The target is a ComEA family DNA-binding protein from Nonomuraea.

Target sequence: MVAAAPAVLDLNTATPEQLEELPGVGEVLAARIAEFRTTHGGFRSVEQLREVSGIGDRKYAELKDKVRV

Starting antibody Fv, numbered sequentially along each chain (H: heavy, L: light; target residues have no prefix): VH: EVQLQQSGAELVKPGASVKLSCKASGYTFTDYAMYWVKQRPGQGPEWIGEIKPRIDYAKFNEKFKSKATLTVDKSSSTAYIQLSSLTSEDSAVYYCSSRDDDSDENKPLEYWGQGTTLTVSS VL: DVVMTQTPKFLLVSAGDRVTITCKASQSVSRGIAWYQQKPGQSPKLLIYYLSNRHTGVPDRFTGSGYGTDFTFTISAVQAEDLAVYFCQQNVRIPLTFGGGTKLEIK

Predicted starting complex, target first:
């Protein structure tokens, strides 16, 4: 088995602790990502990270290839 | 220098709609989120919602979903809030506030406009 | 929503006094608390964020402390120009929520 490092995280199942391992994502943004998926019934696309309060264009560019839906 | 210049005071009748503006300067408009805050005298501020100009995406405090509409005009670097079906409860000062979403996630609303006073005549 | 309960609502003090303002959150917001100053006729101004970080240009007489649900804002020696309303705000959960405010007056 070949593991990518870091593993590509599933936005819809990742724990807050796993989300905090992402670049530029601390406790505040991890909580907001988790809340977004709860209030929207999950992420339908990675691009929806841009709808999370506190994720701007540069943070999105750093995250988009490290996550999946 | 970041500046948010808000439109002038409004006196309106109950049942009407009003559109307030916030013109931004000193930063790239599409790089910052714009927030709207309501403040009635003697009460704490209330967060109305947020709009991200680059993706034209707005989200709202549930309390304000049916009251407020947020829009932007990227060409003029101006954000708008439209308030509908006005009542005396809507009389307040309305602030725009902006924040660079690529900055420190722990820093909250940093830049504020001067506020626009809305009076809904009873 | 996270309810921020701020006390006291009023303080009348003398110049040089120590001021203490308290906010309680209905849910833990860890260190995600900010404090604003709003002078008469002005918009809010950020003083403290992330519990204890002073925003650029804020004098060191303004401090914040606490954790989780219980937060304290302190002015160590009040000056005449500190006449204002002060608000706490949690910056963790959406919607962002503010305390009811503390009006500070100086004799």
């Amino acid at each position: 088995m070949v593991a990518a490092a870091p593993a590509v995280l599933d936005l819809n199942t990742a724990t807050p602790e796993q989300l905090e391992e992402l670049p530029g994502v601390g406790e505040v943004l991890a909580a907001r990502i988790a809340e977004f998926r709860t209030t929207h019934g999950g992420f339908r696309s990675v691009e929806q990270l841009r709808e999370v309060s506190g994720i701007g264009d540069r943070k999105y560019a750093e995250l988009k290839d490290k996550v999946r839906v | 220098e970041v500046q948010l210049q808000q439109s002038g005071a409004e006196l309106v009748k109950p049942g009407a709609s009003v559109k307030l503006s916030c013109k931004a300067s000193g930063y790239t408009f599409t790089d910052y989120a714009m927030y709207w805050v309501k403040q009635r005298p003697g009460q704490g501020p209330e967060w109305i919602g947020e709009i991200k100009p680059r993706i034209d995406y707005a989200k709202f405090n549930e309390k304000f979903k049916s009251k407020a509409t947020l829009t932007v005009d990227k060409s003029s670097s101006t954000a708008y809030i439209q308030l509908s079906s006005l009542t005396s409860e809507d009389s307040a000062v309305y602030y725009c506030s902006s924040r660079d979403d690529d900055s420190d996630e722990n820093k909250p609303l940093e830049y504020w406009g001067q506020g626009t006073t809305l009076t809904v005549s009873s | 929503d996270v309810v921020m309960t701020q006390t006291p609502k009023f303080l009348l003090v003398s110049a040089g006094d120590r001021v203490t303002i308290t906010c309680k959150a209905s849910q833990s917001v860890s260190r995600g608390i900010a404090w604003y100053q709003q002078k008469p006729g002005q918009s809010p101004k950020l003083l403290i964020y992330y519990l204890s970080n002073r925003h650029t240009g804020v004098p060191d007489r303004f401090t914040g402390s606490g954790y989780g649900t219980d937060f304290t804002f302190t002015i160590s020696a009040v000056q005449a120009e500190d006449l204002a309303v002060y608000f706490c705000q949690q910056n963790v959960r959406i919607p962002l929520t503010f305390g009811g405010g503390t009006k500070l007056e100086i004799k």

All structures and outcomes here are computed predictions, not experimental measurements.

## Mutant 1

After H:Tyr57→Phe/L:Asn91→Ser, how well is the antibody predicted to bind?

About as well as before, so the starting design remains the current lead. H:Phe57 rests against Glu51 as the tyrosine does. L:Ser91 loses a side-chain hydrogen bond to Arg32 but keeps the one made by its backbone. The tyrosine hydroxyl and asparagine amide both appear dispensable.

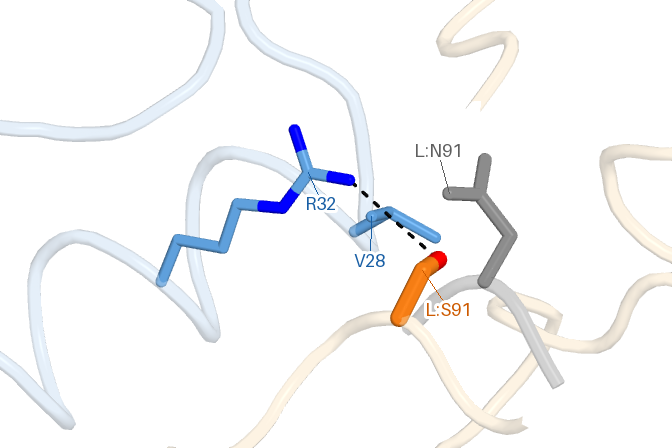
L:Asn91→Ser beside Val28 and Arg32, with the old side chain gray, the new one orange and target residues blue. In every panel, a dashed line is a polar contact in that particular model; the discussion ignores those that don't recur across predictions.

## Mutant 2

What is the expected binding consequence of H:Ile55→Thr/H:Asp102→Ser?

Greatly reduced binding, with no reliable placement on the target. In the current lead, H:Ile55 lies against Arg50 and Glu51, while H:Asp102 hydrogen-bonds to the backbone of Arg58 and Lys59. Threonine offers less nonpolar surface, and serine lacks a carboxylate to accept bonds from backbone amides. Either loss could be responsible.

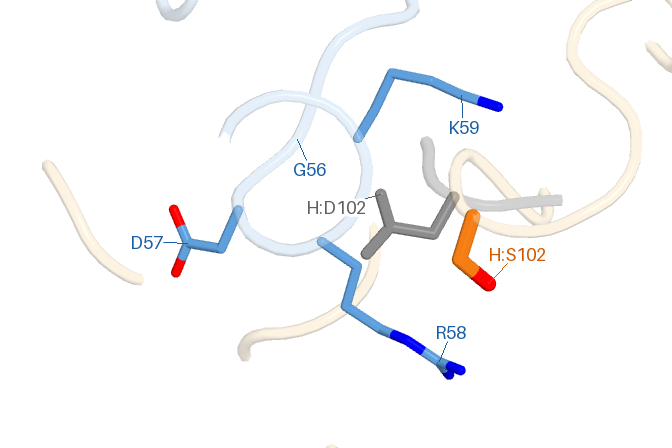
H:Asp102→Ser beside the target stretch from Gly56 to Lys59.

## Mutant 3

Should H:Lys52→Trp/L:Ser30→Leu be expected to bind worse than the current lead?

Yes, worse. H:Lys52 donates hydrogen bonds to the backbone of Arg50, Val52 and Ile55, whereas tryptophan simply lies against Gly54, Ile55 and Gly56. L:Leu30 likewise touches Glu27 without the serine's hydrogen bond. The added bulk seems a poor exchange for these polar interactions.

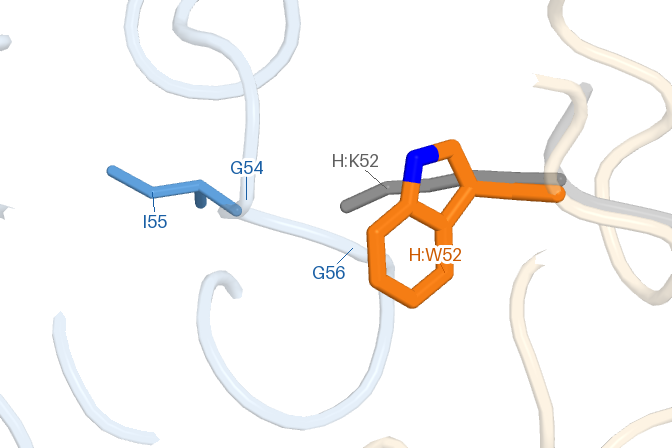
H:Lys52→Trp near Gly54, Ile55 and Gly56, with the old binder overlaid on the new pose.

## Mutant 4

Would H:Lys52→Arg/H:Glu105→Asp be preferred over the current lead?

No, the current lead is predicted to bind better. Both substitutions preserve charge and backbone partners, including the hydrogen bonds from H:105 to Gly26 through Leu29, so their own contacts do not explain the decline. Altered reach may strain the fit, and elsewhere L:Asn91 loses its side-chain bond to Arg32.

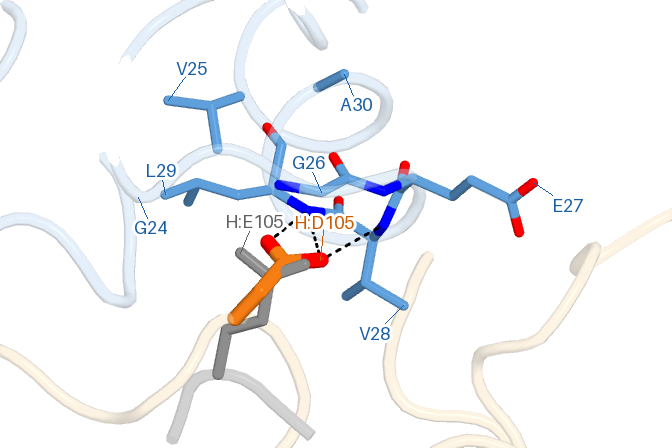
H:Glu105→Asp beside the target stretch from Gly24 to Ala30.

## Mutant 5

Is H:Lys52→Gln/H:Glu105→Thr/L:Ile94→Asn an upgrade or a downgrade for binding?

A large predicted downgrade, leaving no dependable complex to inspect. In the current lead, H:Glu105 sits at the start of a target helix, where exposed backbone amides welcome a negative charge. Threonine is short and neutral, and glutamine removes the positive charge facing backbone carbonyls at H:52. Both plausibly hurt, though replacing L:Ile94 beside Ser53 may contribute.

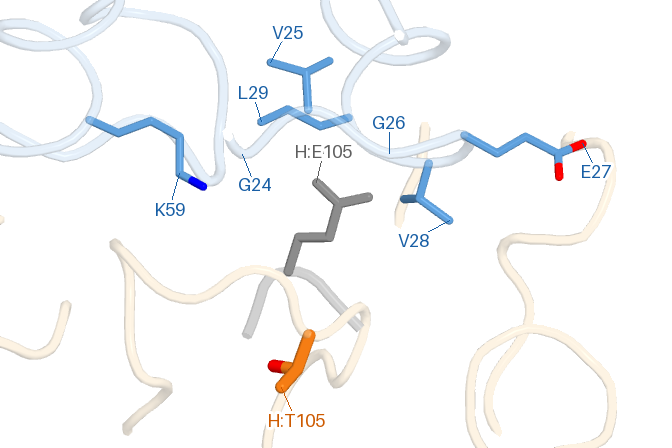
H:Glu105→Thr with target residues Gly24 to Leu29 and Lys59.

## Mutant 6

After H:Lys52→Ala/H:Glu105→Lys/L:Ile94→Gln, how well is the antibody expected to bind?

Far less well, and its position on the target becomes uncertain. Alanine cannot supply the hydrogen bonds of H:Lys52, and H:Lys105 would bring positive charge to a helix end that favors negative. The same three positions change as in the previous mutant, so their effects remain entangled.

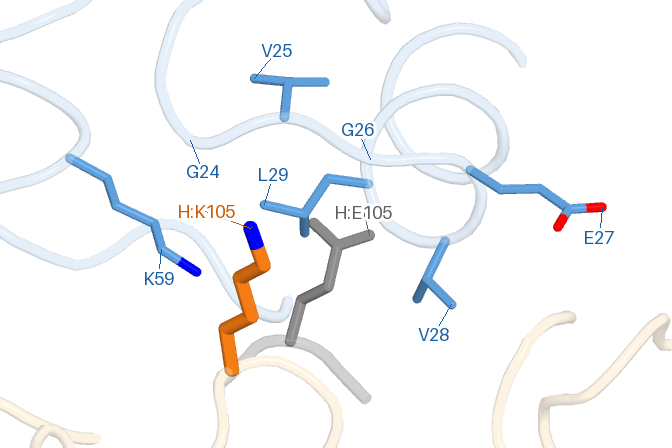
H:Glu105→Lys near target Gly24 to Leu29 and Lys59, with the mutant overlaid on the earlier pose.

## Mutant 7

What does H:Asp31→Trp/H:Asp102→Gly do to predicted binding?

It reduces it. H:Trp31 removes a like-charge pairing with Asp57 and leans on Arg58, which also gains a salt bridge from H:Asp100. However, H:Gly102 only grazes Arg58 and Lys59. Losing the aspartate's hold on their backbone probably outweighs the gains, consistent with the mutant carrying serine here.

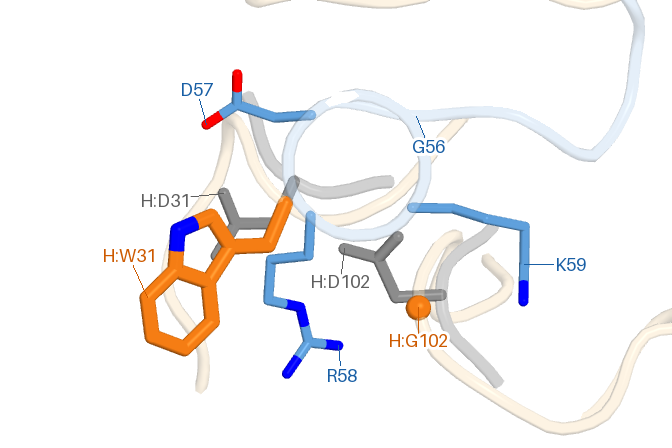
H:Asp102→Gly and H:Asp31→Trp around target Gly56 to Lys59.

## Mutant 8

Should H:Lys107→Leu/L:Val92→Phe bind worse than the current lead?

No, it is predicted to bind better, and it becomes the current lead. L:Phe92 gives up the valine's backbone hydrogen bond to Arg32 but spreads over Glu27, Val28 and Ala31, while L:Tyr50 gains a hydrogen bond to Glu27. Covering this helix face with a ring plausibly helps. Neither residue at H:107 makes a lasting contact at this stage, but that substitution may share the credit.

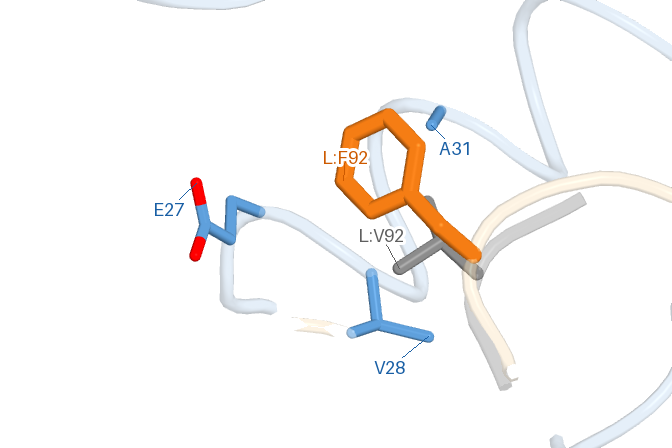
L:Val92→Phe beside Glu27, Val28 and Ala31.

## Mutant 9

Would H:Asp101→Ser/L:Gly32→Phe be preferred for engaging the target?

No, modelled binding favors the current lead. L:Phe32 adds contact with Glu27 and Val28, but H:Ser101 loses the aspartate's contact with Gly54 while retaining its backbone bond to Gly56. Hydrogen bonds from H:Lys59 to Ser53 and from H:Ser103 to target Lys59 also disappear, suggesting a wider disturbance.

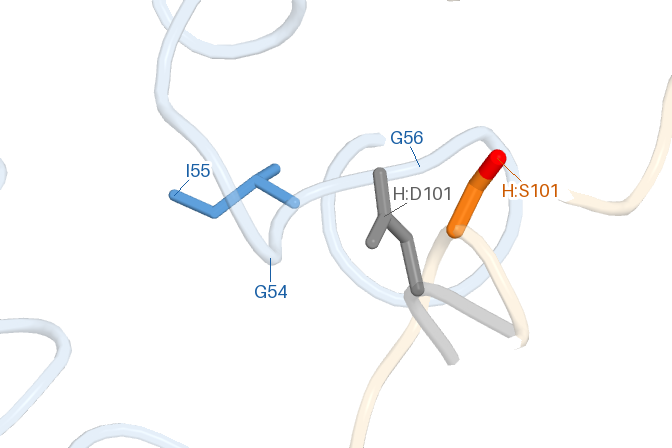
H:Asp101→Ser beside Gly54, Ile55 and Gly56.

## Mutant 10

Is L:Ile94→Glu/L:Leu96→Ile an upgrade or a downgrade?

A predicted upgrade, and both substitutions are carried forward. L:Glu94 keeps the backbone bond to Glu35 and adds a salt bridge to Arg32 and a hydrogen bond to Ser53. These apparently outweigh its proximity to the negative Glu35. L:96 only brushes Arg32 before and after, making the glutamate the likelier contributor, though the pair is not separated here.

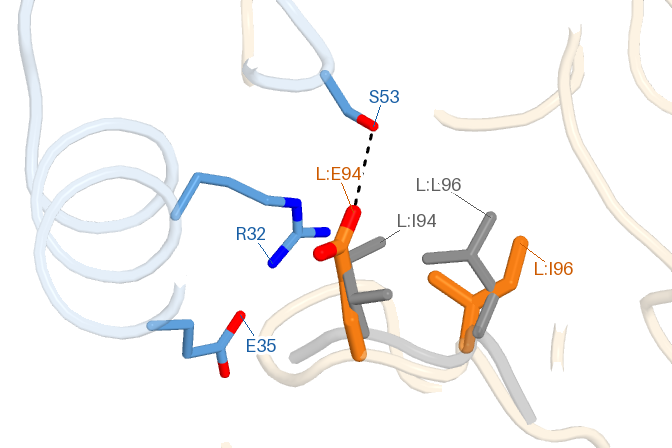
L:Ile94→Glu and L:Leu96→Ile with Arg32, Glu35 and Ser53.

## Mutant 11

After L:Tyr50→Phe/L:Glu94→Asp, how well is the antibody predicted to bind?

Less well than the current lead. Aspartate, one methylene shorter, loses the links to Arg32 and Ser53 yet remains near Glu35, so it seems to keep the repulsion without the reward. L:Phe50 touches Glu27 and Val28 but lacks the hydroxyl that bonds to Glu27, another possible cost.

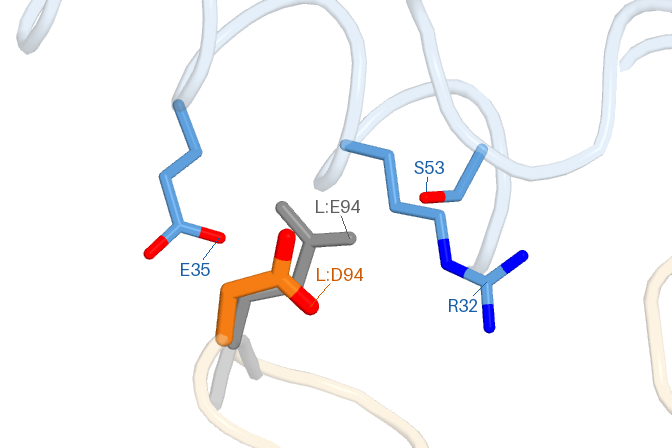
L:Glu94→Asp with Arg32, Glu35 and Ser53.

## Mutant 12

What is the computed effect of H:Ile55→Thr/H:Asp101→Glu on binding?

Weaker binding. H:Thr55 no longer holds against Arg50 and Glu51. H:Glu101 keeps the hydrogen bond to Gly54 but loses contact with target Ile55, and the H:Asp100 salt bridge to Arg58 disappears. Both mutants carrying H:Thr55 fare poorly, which suggests, without proving, that the isoleucine's packing matters.

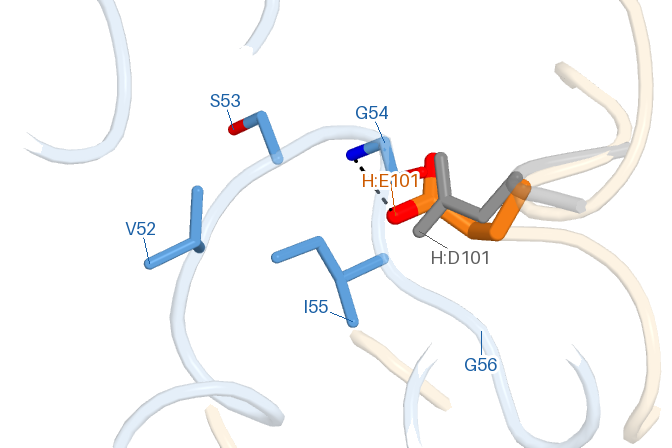
H:Asp101→Glu beside the target loop from Val52 to Gly56.

## Mutant 13

Is H:Asp100→Gly/H:Asp102→Asn/L:Ser30→Gly expected to bind worse than the current lead?

Yes, far worse, and no trustworthy binding arrangement emerges. The substitutions remove the acid paired with Arg58, neutralize the carboxylate facing the backbone of Gly56 through Lys59, and delete the hydroxyl bonded to Glu27. Asparagine preserves the aspartate's shape, so lost negative charge beside this basic stretch is a plausible cause.

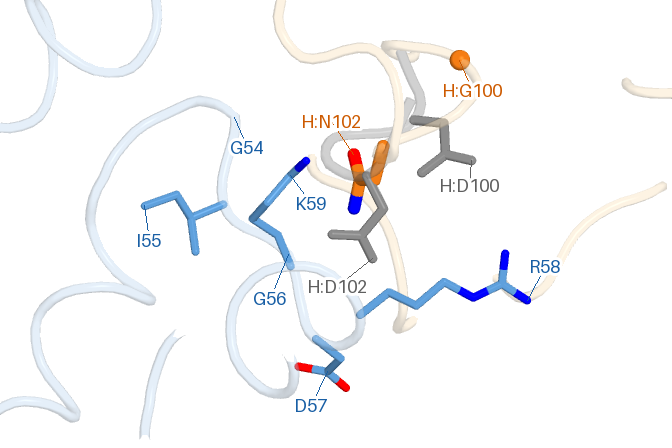
H:Asp102→Asn and H:Asp100→Gly beside target Gly54 to Lys59.

## Mutant 14

Would H:Tyr57→Lys/H:Pro108→Ala/L:Leu51→Val be preferred over the current lead?

Yes, it is predicted to bind better and takes over as the current lead. H:Lys57 lies against Glu51 as the tyrosine does, adding a complementary charge but no salt bridge. The other two positions make no persistent target contact, before or after. H:Asp101 gains backbone-to-backbone bonds with Ile55 and Gly56, perhaps because removing the proline lets its loop resettle, but the contacts single out no cause.

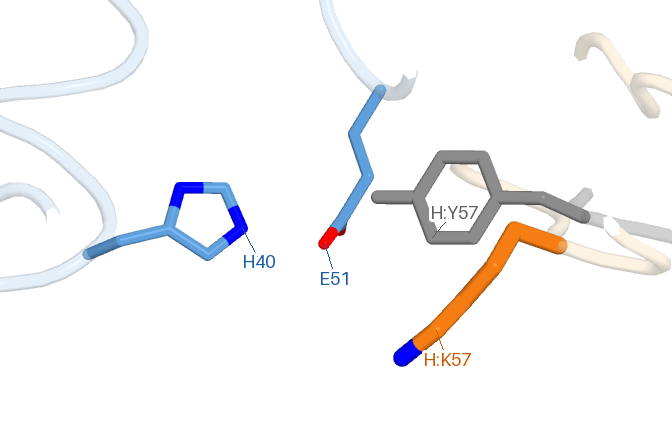
H:Tyr57→Lys with His40 and Glu51.

## Mutant 15

Is H:Lys57→Ser/H:Asp101→Lys/H:Asp104→Ser an upgrade or a downgrade?

A large predicted downgrade, with no convincing docked structure. In the current lead, H:Asp104 forms a salt bridge with target Lys59, and H:Asp101 lies against Gly56. Removing one acid and reversing the other's charge probably makes the loop a poor match for this basic region. Serine at H:57 may also forfeit the Glu51 contact.

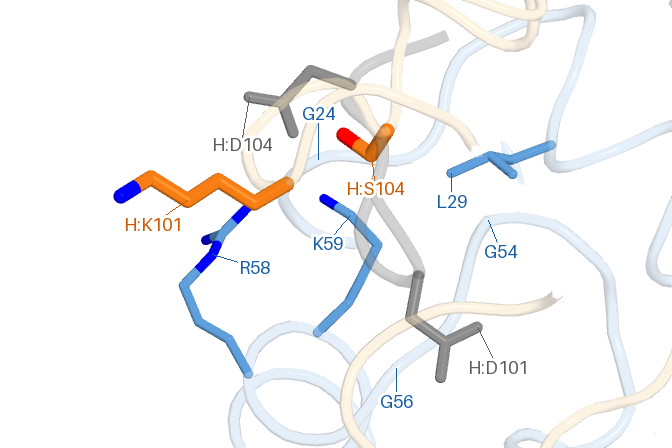
H:Asp101→Lys and H:Asp104→Ser near target Gly56, Arg58 and Lys59, with the mutant overlaid on the earlier pose.

## Mutant 16

After H:Glu105→Pro/L:Asn91→Asp, how well is the antibody expected to bind?

Far less well. Proline merely touches Leu29, abandoning the glutamate's hydrogen bonds to the backbone of Gly26 through Leu29. L:Asp91 keeps its backbone bond to Arg32 and adds a salt bridge, which does not rescue the mutant. Uncapping the target helix is the likeliest explanation.

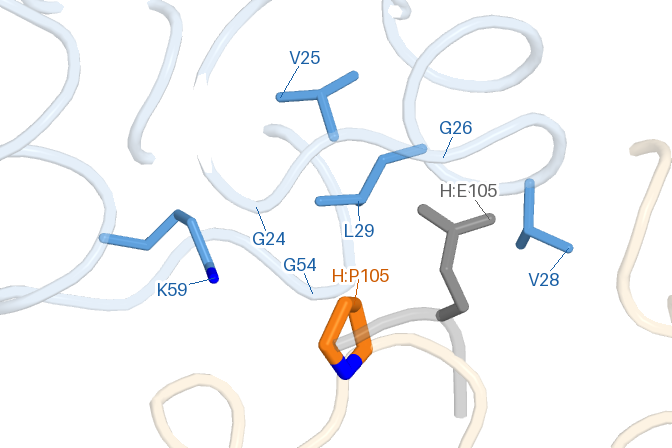
H:Glu105→Pro near Gly26, Val28 and Leu29.

## Mutant 17

What is the predicted binding consequence of H:Lys59→Asn/H:Arg99→Asn/H:Asp101→Phe?

Greatly reduced binding. H:Asn59 loses the hydrogen bond to Ser53, and H:Asn99 gives up a faint contact with Ser53 and Gly54. H:Phe101 rests on Gly54 without the backbone bonds to Ile55 and Gly56. Neighboring H:Asp102 also loses bonds to Gly56 and Arg58, suggesting that the loop is pushed out of register.

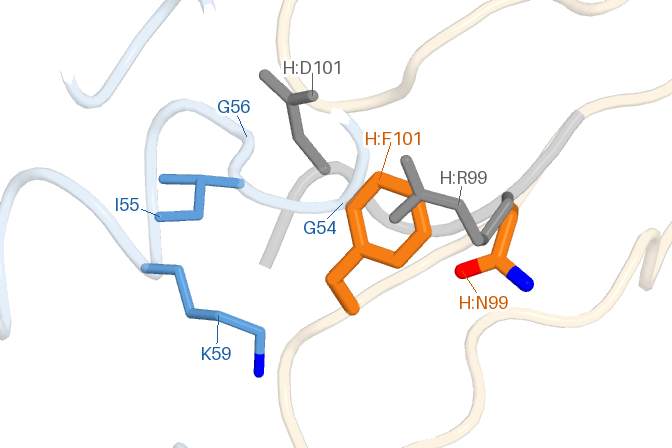
H:Asp101→Phe and H:Arg99→Asn near target Gly54 to Gly56 and Lys59, with the old binder overlaid on the new pose.

## What the predictions favor

The best design overall is mutant 14, predicted to bind far better than the start. It carries H:Tyr57→Lys/H:Lys107→Leu/H:Pro108→Ala and L:Leu51→Val/L:Val92→Phe/L:Ile94→Glu/L:Leu96→Ile.

Final sequence: VH: EVQLQQSGAELVKPGASVKLSCKASGYTFTDYAMYWVKQRPGQGPEWIGEIKPRIDKAKFNEKFKSKATLTVDKSSSTAYIQLSSLTSEDSAVYYCSSRDDDSDENLALEYWGQGTTLTVSS VL: DVVMTQTPKFLLVSAGDRVTITCKASQSVSRGIAWYQQKPGQSPKLLIYYVSNRHTGVPDRFTGSGYGTDFTFTISAVQAEDLAVYFCQQNFREPITFGGGTKLEIK

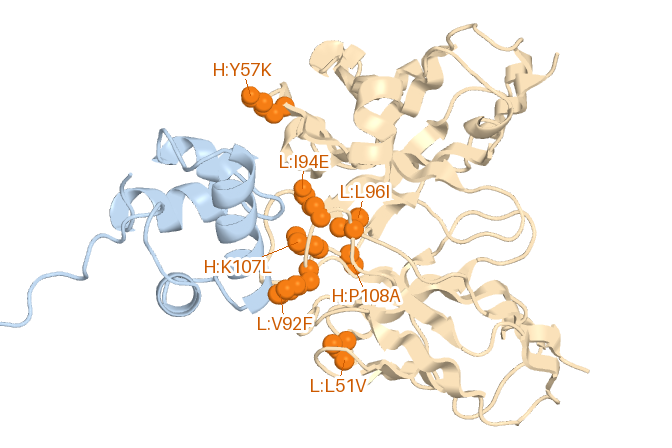
The whole final complex, with the target pale blue, the binder pale orange and side chains that differ from the start as orange spheres.

The predictions favor charged side chains that satisfy the target's exposed backbone: H:Glu105 at Gly26 through Leu29, H:Asp102 at Gly56, Arg58 and Lys59, and H:Lys52 at the carbonyls of Arg50, Val52 and Ile55. They also favor an acidic CDR-H3 loop beside Arg58 and Lys59, with H:Asp101 close enough to pair backbones with the target.

Around these anchors, the preferred design places an aromatic ring at L:92 over Val28 and Ala31, and a glutamate at L:94 long enough to reach Arg32. Nonpolar packing comes from H:Ile55 on Arg50 and Glu51, and from H:Leu107, which in the final complex touches Val28, Arg32 and Ser53. H:57 appears more tolerant, accepting a ring or a lysine.

Every mutant combines substitutions, so these preferences are inferences. They argue against shortening, neutralizing or reversing the anchoring charges, and against trading hydrogen bonds to the target's backbone for bulk.